Redesigning a minibinder for sporulation protein YabP

The target is the bacterial sporulation protein YabP.

Target sequence: MEEKVRVKRPHRLNMEDRKRIDFTGITDVVSFDPVKVVLESDYGHITIKGEGLHVNRLSVEKGELDLDGRVDSVCYSEAGMKNKQDSFMSRLLR

Starting binder: SLERLRRKIIKYVNEGGIKSYFREQIKKGAFADEKDLLQNFSLHARIELRKVKEVLEKMGVSEEEAEEILEEVEEILEEHREEVLEEMQ

Backbone model:
Amino acid sequence: MEEKVRVKRPHRLNMEDRKRIDFTGITDVVSFDPVKVVLESDYGHITIKGEGLHVNRLSVEKGELDLDGRVDSVCYSEAGMKNKQDSFMSRLLR
Amino acid sequence: SLERLRRKIIKYVNEGGIKSYFREQIKKGAFADEKDLLQNFSLHARIELRKVKEVLEKMGVSEEEAEEILEEVEEILEEHREEVLEEMQ
Repeated sequence: MEEKVRVKRPHRLNMEDRKRIDFTGITDVVSFDPVKVVLESDYGHITIKGEGLHVNRLSVEKGELDLDGRVDSVCYSEAGMKNKQDSFMSRLLR
Repeated sequence: SLERLRRKIIKYVNEGGIKSYFREQIKKGAFADEKDLLQNFSLHARIELRKVKEVLEKMGVSEEEAEEILEEVEEILEEHREEVLEEMQ
């Protein structure tokens, strides 16, 4: 790994009325569509399911993401437990 | 071989769903204006580039060769962006 030694980014989640959800400590956005968003953080992948999910603000440099829409669930998983990249790679290489 | 992998990647990006996705979302009125469309397009383009980059790394492609392929993918995504923007107008 060529990454420098670093402290894990502090991660926070704030949700208001199931209509807005804000994150800090996001290291990347893995996938995005109006019913499912998958984020990467130092504490695992975060899967947000809902309807009409829409990016209100994004700052990759600050690791901040602000979503609007109806939020149905927020689920944390360890990196690699469910990997869209493995499925993508399989379809690409066929 | 690297050339076969490159062709598969380029075909995927050219035939990929980003244009179809955005055309569908525009029909649904998902974007308030061009700025909103472009912000969301940039996000999806970044996701596509990340996916391609990860495949190239897993397949052991050199950094220099991967960068060349990624630049090619970026050009295609830019063309798609222009097409999608025209359709919103």

Every structure and outcome here comes from computation rather than measurement.

True or false: changing the binder's leucine 5 to isoleucine, glutamate 54 to alanine and methionine 59 to glutamine strengthens predicted binding? False; it gets weaker, so the starting design remains the reference, the best so far. Binder Met59 rests against target Met89 and Leu93, while Leu5 and Glu54 only graze the target. A polar glutamine may suit that greasy patch poorly, but the variant cannot be placed reliably, and any of the substitutions could be responsible.

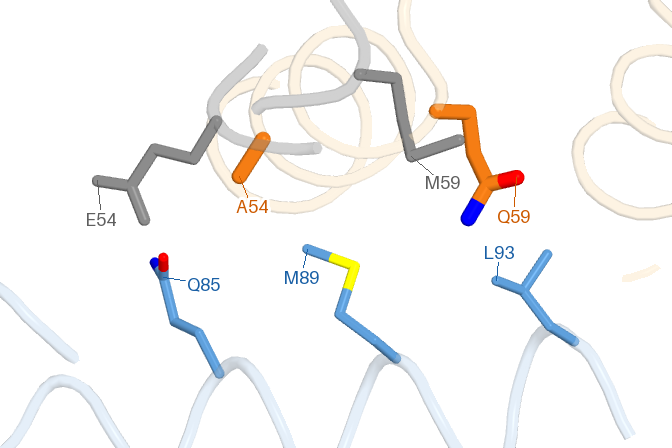
Methionine 59 to glutamine and glutamate 54 to alanine near target Gln85, Met89 and Leu93, with old side chains gray, new ones orange and target residues blue. The close-ups each come from a single predicted structure, whose polar contacts are dashed; the text counts only contacts that most of the models share.

What is the expected effect of alanine 30 to valine with glutamine 39 to leucine? The pair is expected to enhance binding and becomes the reference. In a binder loop, Val30 packs against target His54, which alanine hardly reached. On helix 3, Leu39 trades a hydrogen bond to the backbone of target Val55 for nonpolar contact with that residue. Both plausibly help cover this target strand.

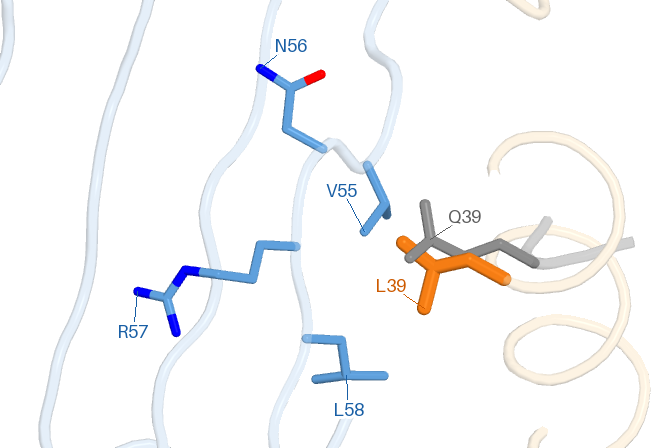
Glutamine 39 to leucine beside target Val55, Asn56, Arg57 and Leu58.

What happens if we go with tyrosine 12 to phenylalanine? Predicted binding gets weaker, and tyrosine stays. The ring, on binder helix 1, still meets target Phe88 and Leu92 and adds Arg91. Contacts come and go elsewhere, with binder Arg50 losing its salt bridge to target Glu40. The hydroxyl seems to matter, though the local contacts do not show why.

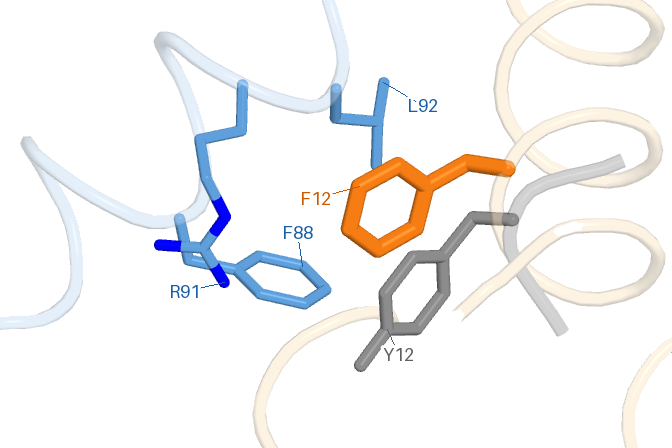
Tyrosine 12 to phenylalanine among target Phe88, Arg91 and Leu92.

Is it correct to say that histidine 44 to alanine outperforms the reference? No; it is predicted to underperform badly and is dropped. Binder His44, on helix 3, leans on target Phe32, and with alanine no dependable bound arrangement emerges. This version of the binder may rely on contact between the two rings.

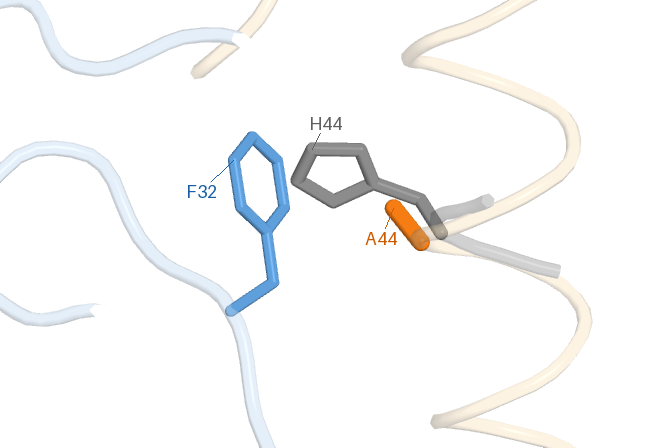
Histidine 44 to alanine next to target Phe32.

How would tyrosine 12 to aspartate with leucine 43 to glutamine change the interaction? They would greatly weaken it, by prediction, so neither is kept. Binder Tyr12 covers target Phe88 and Leu92, while Leu43, on helix 3, sits among target Val29, Phe32, Val55 and Leu58. The variant's placement is uncertain, but burying charged or polar groups in these oily patches is probably costly.

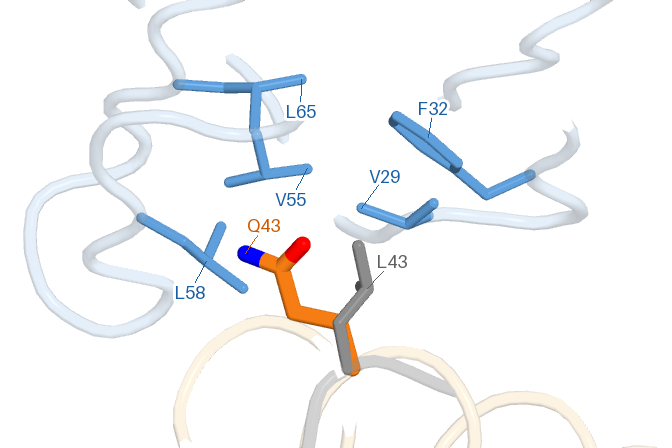
Leucine 43 to glutamine, overlaid on the earlier design's pose, with target Val29, Phe32, Val55, Leu58 and Leu65.

With aspartate 36 to valine and isoleucine 47 to valine, does the design bind more tightly or more loosely? More tightly in the model, and both helix 3 substitutions carry forward. Each actually gives up contact: position 36 loses a hydrogen bond to target His54, and position 47 keeps target Ser31 and Phe32 but leaves Val29 and Val30. Among other gains and losses, binder Leu39 reaches target Leu58 and binder Arg50 bonds to the backbone of target Val29, so the helix may settle better overall.

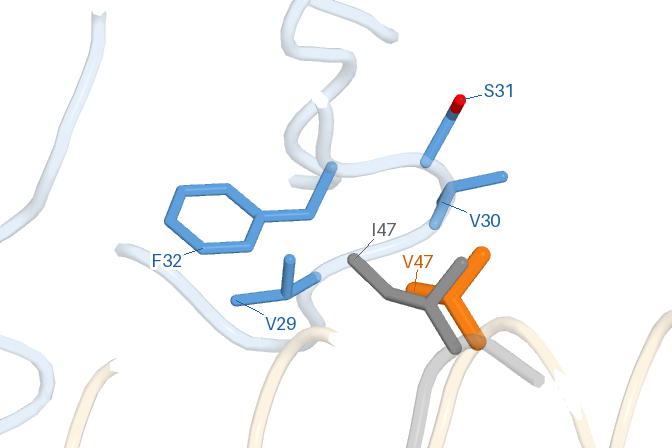
Isoleucine 47 to valine facing target Val29, Val30, Ser31 and Phe32.

True or false: reverting leucine 39 to glutamine strengthens binding? False; predicted binding weakens, and leucine stays. Binder Leu39 lies against target Val55, Arg57 and Leu58, whereas glutamine offers a hydrogen bond to the Leu58 backbone. This round isolates the position and suggests that nonpolar packing is worth more here than that bond.

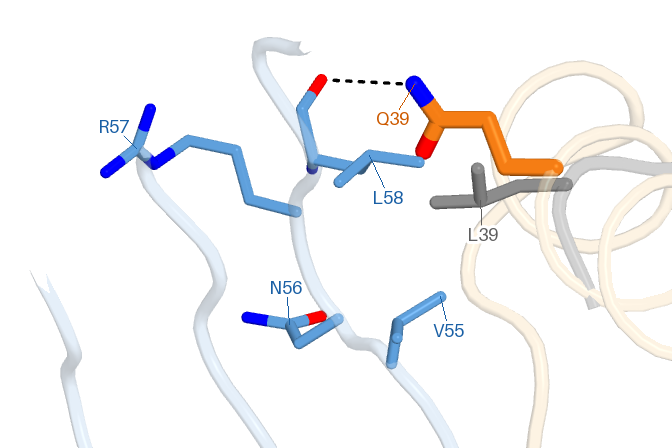
Leucine 39 to glutamine beside target Val55, Asn56, Arg57 and Leu58.

What should we expect from leucine 43 to isoleucine with histidine 44 to asparagine? They are expected to diminish binding, so the reference stands. Binder Ile43 exchanges target Val29 for Leu58. Target Phe32 is scarcely reached by the new asparagine and also loses contact with binder Val47. Thinner coverage of that ring may contribute, but the substitutions cannot be judged separately.

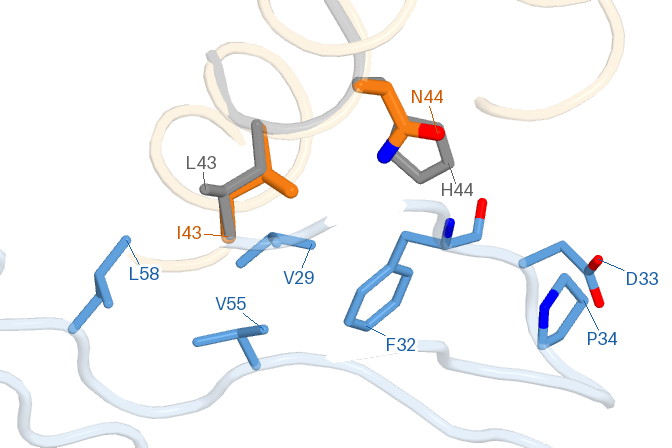
Leucine 43 to isoleucine and histidine 44 to asparagine with target Val29, Phe32, Asp33, Pro34, Val55 and Leu58.

What happens with valine 47 to leucine and arginine 50 to methionine? Modelled binding gets weaker, and both are discarded. On helix 3, Arg50 forms a salt bridge with target Asp28 and hydrogen bonds to the backbone of target Val29 and Val30. Methionine can do neither and finds no lasting partner. That is a likely cost, although binder Leu47 also shifts from target Phe32 to Val29.

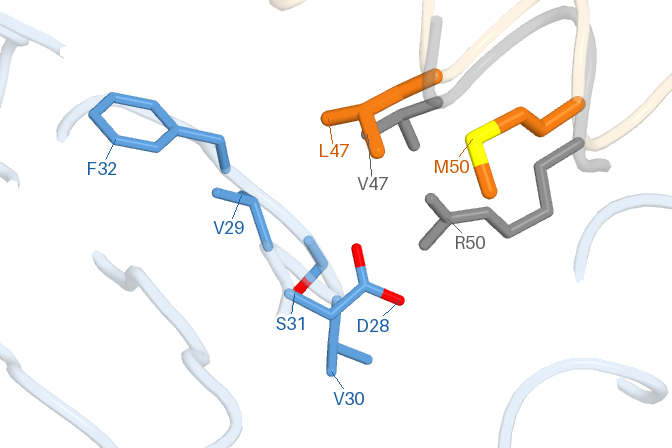
Valine 47 to leucine and arginine 50 to methionine along target Asp28 through Phe32.

Does phenylalanine 31 to tyrosine with histidine 44 to alanine outperform the reference? No; predicted performance is on par, and the reference is unchanged. Either ring at binder loop position 31 contacts target His54, while Ala44 just brushes target Phe32. Alanine is tolerated far better than before, perhaps because of Tyr31 or the valines adopted since.

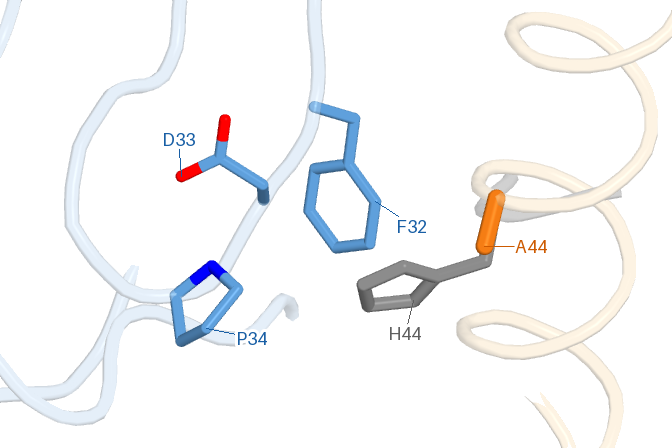
Histidine 44 to alanine near target Phe32, Asp33 and Pro34.

How would lysine 11 to arginine, glutamate 48 to leucine and valine 52 to isoleucine change the interaction? They are predicted to strengthen it, and all join the reference. On helix 1, Arg11 hydrogen bonds to the backbone of target Arg94, where lysine had no stable contact. On helix 3, Leu48 and Ile52 press against target Phe88, which their predecessors touched little or not at all. The new bond, the greasier surroundings of that ring, or both could explain the gain.

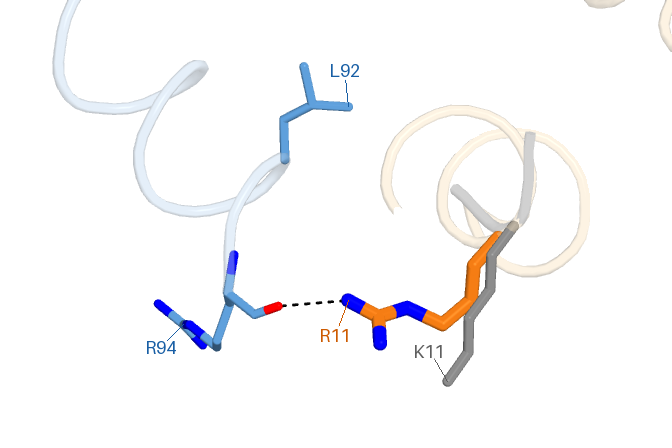
Lysine 11 to arginine with target Leu92 and Arg94.

Is binding tighter or looser after tyrosine 21 to threonine and leucine 43 to isoleucine? Tighter, as computed, giving a new reference. Thr21, on helix 2, keeps the contact with target Pro34, and binder Gln25 joins it there. Ile43 retains target Val29, Phe32 and Val55 and adds Leu58. Isoleucine appeared earlier in a losing pair, so its value may depend on its neighbors, or threonine may supply the benefit.

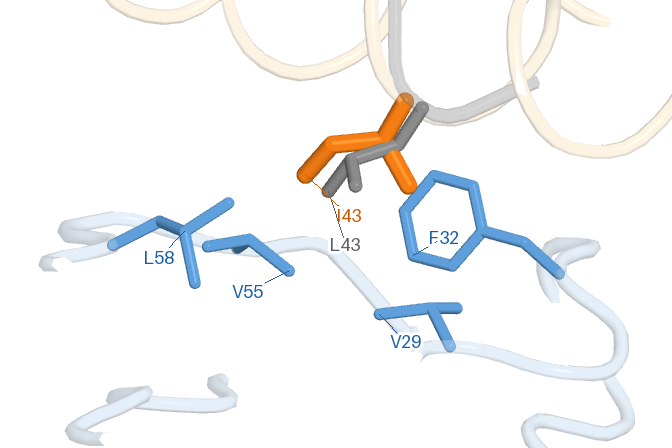
Leucine 43 to isoleucine among target Val29, Phe32, Val55 and Leu58.

True or false: tyrosine 12 to arginine with glutamine 25 to isoleucine strengthens binding? False; it is predicted to weaken, and neither is adopted. Ile25 still meets target Pro34, but Arg12 replaces aromatic packing with a positive charge near target Arg91, and binder Lys8 loses its hold on target Leu93. Repulsion and lost packing are plausible causes.

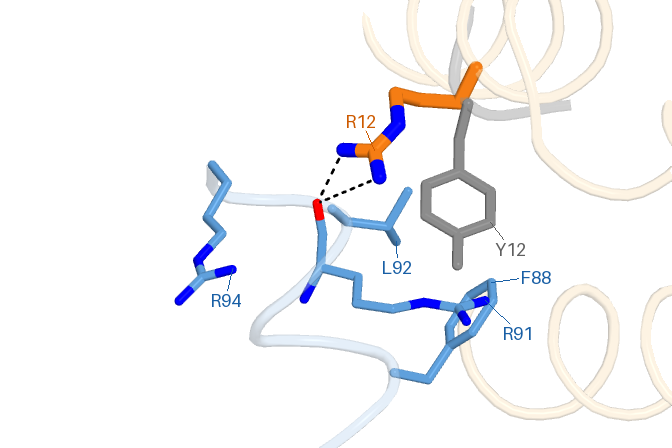
Tyrosine 12 to arginine near target Phe88, Arg91, Leu92 and Arg94.

What is the expected effect of threonine 21 to leucine with valine 30 to glutamine? Essentially none, so the reference holds. Leu21 still touches target Pro34, and Gln30 preserves both packing and a backbone hydrogen bond with target His54. Main-chain bonds need no particular side chain, which may explain some of this tolerance.

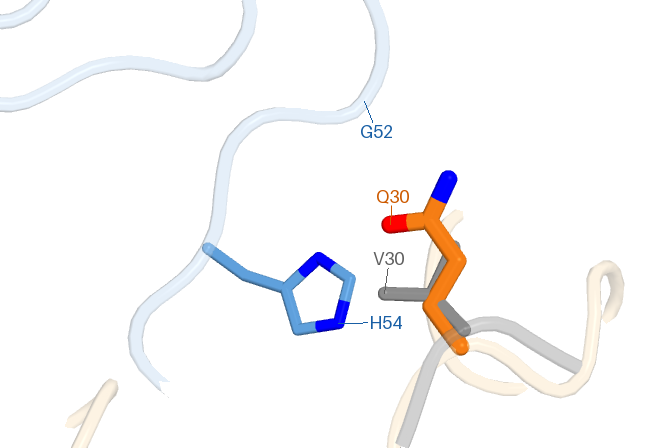
Valine 30 to glutamine beside target Gly52 and His54.

What happens if we try arginine 23 to leucine? Nothing really; predicted binding is roughly unchanged, and arginine stays. Neither side chain at this helix 2 position makes persistent contact with the target.

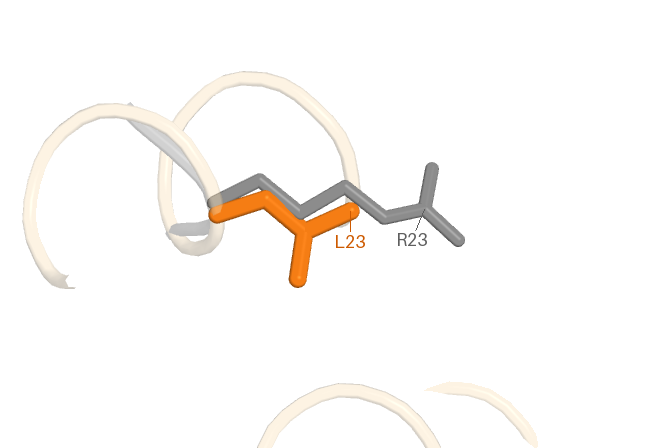
Arginine 23 to leucine, with no target residue close enough to draw.

Is it fair to say that lysine 8 to phenylalanine with asparagine 40 to glutamine beats the reference? No; it falls far short in the prediction and is rejected. Lys8, on helix 1, hydrogen bonds to the backbone of target Leu93. Asn40, on helix 3, nestles among target Phe32, His54 and Val55 and bonds to the Val55 backbone. A phenyl ring cannot replace lysine's bond, and glutamine may be too long, but there is no trustworthy complex to confirm either idea.

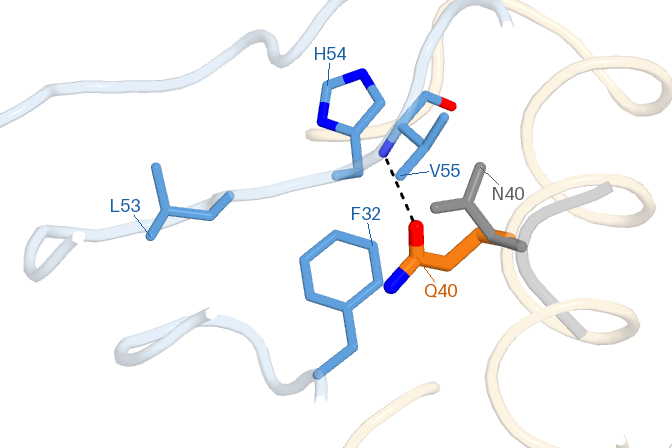
Asparagine 40 to glutamine with target Phe32, Leu53, His54 and Val55.

How would leucine 5 to phenylalanine, tyrosine 12 to glycine and valine 47 to isoleucine alter the interaction? They would weaken it in the model, so none is kept. Phe5 gains packing against target Leu93, and Ile47 adds target Ser31 and Phe32. Gly12, however, surrenders nearly all of tyrosine's contacts, and binder Ile52 and Val55 leave target Phe88. Losing the ring, and perhaps loosening helix 1 with flexible glycine, probably outweighs the gains.

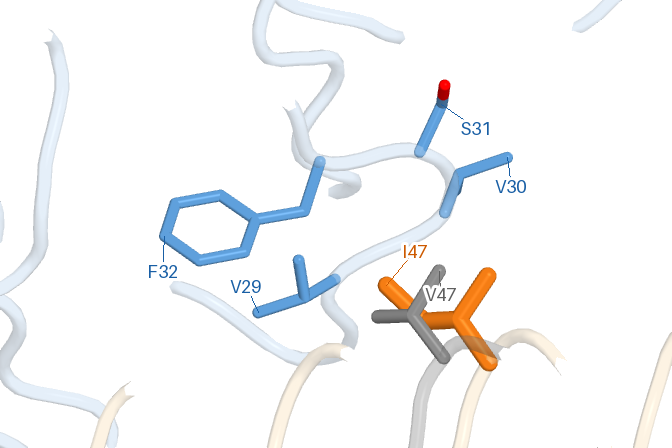
Valine 47 to isoleucine facing target Val29, Val30, Ser31 and Phe32.

Does alanine 66 to isoleucine make binding tighter or looser? Neither; the variant is predicted to bind about as well, and alanine remains. This helix 4 position does not consistently engage the target with either residue.

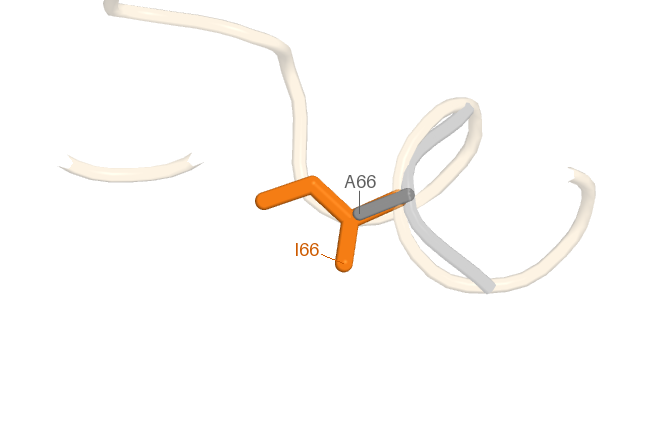
Alanine 66 to isoleucine, with no target residue near enough to show.

True or false: histidine 44 to alanine strengthens binding in the current reference? True; predicted binding improves, and alanine is kept. Both residues pack against target Phe32, so the contacts do not explain the gain. The same substitution was very damaging earlier, and intervening changes, including those at nearby binder positions 43, 47 and 48, may have made a small side chain the better fit.

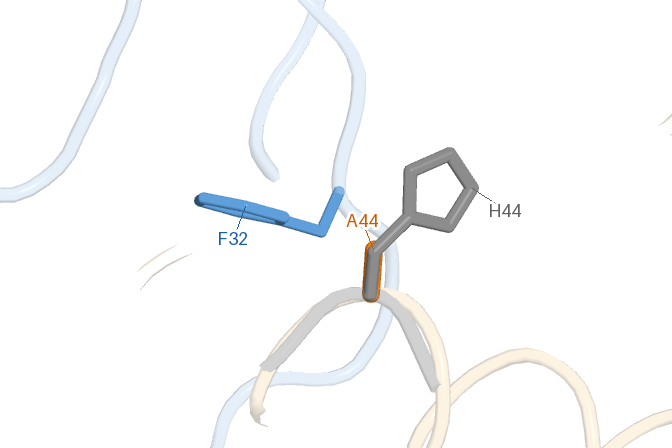
Histidine 44 to alanine next to target Phe32.

That variant is the best design overall, with a confidently modelled interface and a far better predicted result than the start.

Final binder: SLERLRRKIIRYVNEGGIKSTFREQIKKGVFADEKVLLLNFSIAARVLLRKIKEVLEKMGVSEEEAEEILEEVEEILEEHREEVLEEMQ

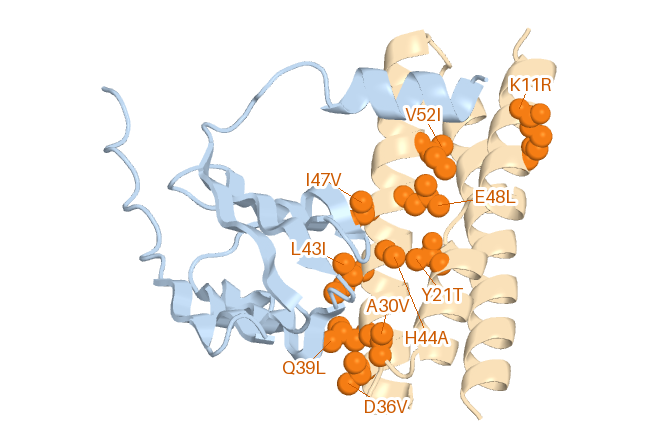
The final complex, with the target pale blue, the binder pale orange and side chains that differ from the start as orange spheres.

Over the target's strands, the predictions favor nonpolar side chains on binder helix 3. Leu39, Ile43 and Val47 together cover target Val29, Phe32, Val55 and Leu58. Alanine is preferred at binder position 44, but only in the later surroundings, so a failed substitution can deserve another try once its neighbors change. Over the target's helix, the predictions favor binder Tyr12 and the hydrophobic Ile9, Leu48, Ile52, Val55 and Met59, gathered around target Phe88, Met89, Leu92 and Leu93.

The favored polar residues have specific partners. Binder Arg50 and Lys58 pair with target Asp28 and Asp86, while binder Lys8, Arg11 and Asn40 bond to the target backbone. Binder positions 21, 23, 30 and 66 appear more forgiving. The predictions argue most directly against trading binder Tyr12 even for phenylalanine, or Leu39 for glutamine. Rounds with combined substitutions also caution against polar residues at binder positions 43 and 59, positive charge beside target Arg91, and giving up the bonds made by binder Lys8, Asn40 and Arg50.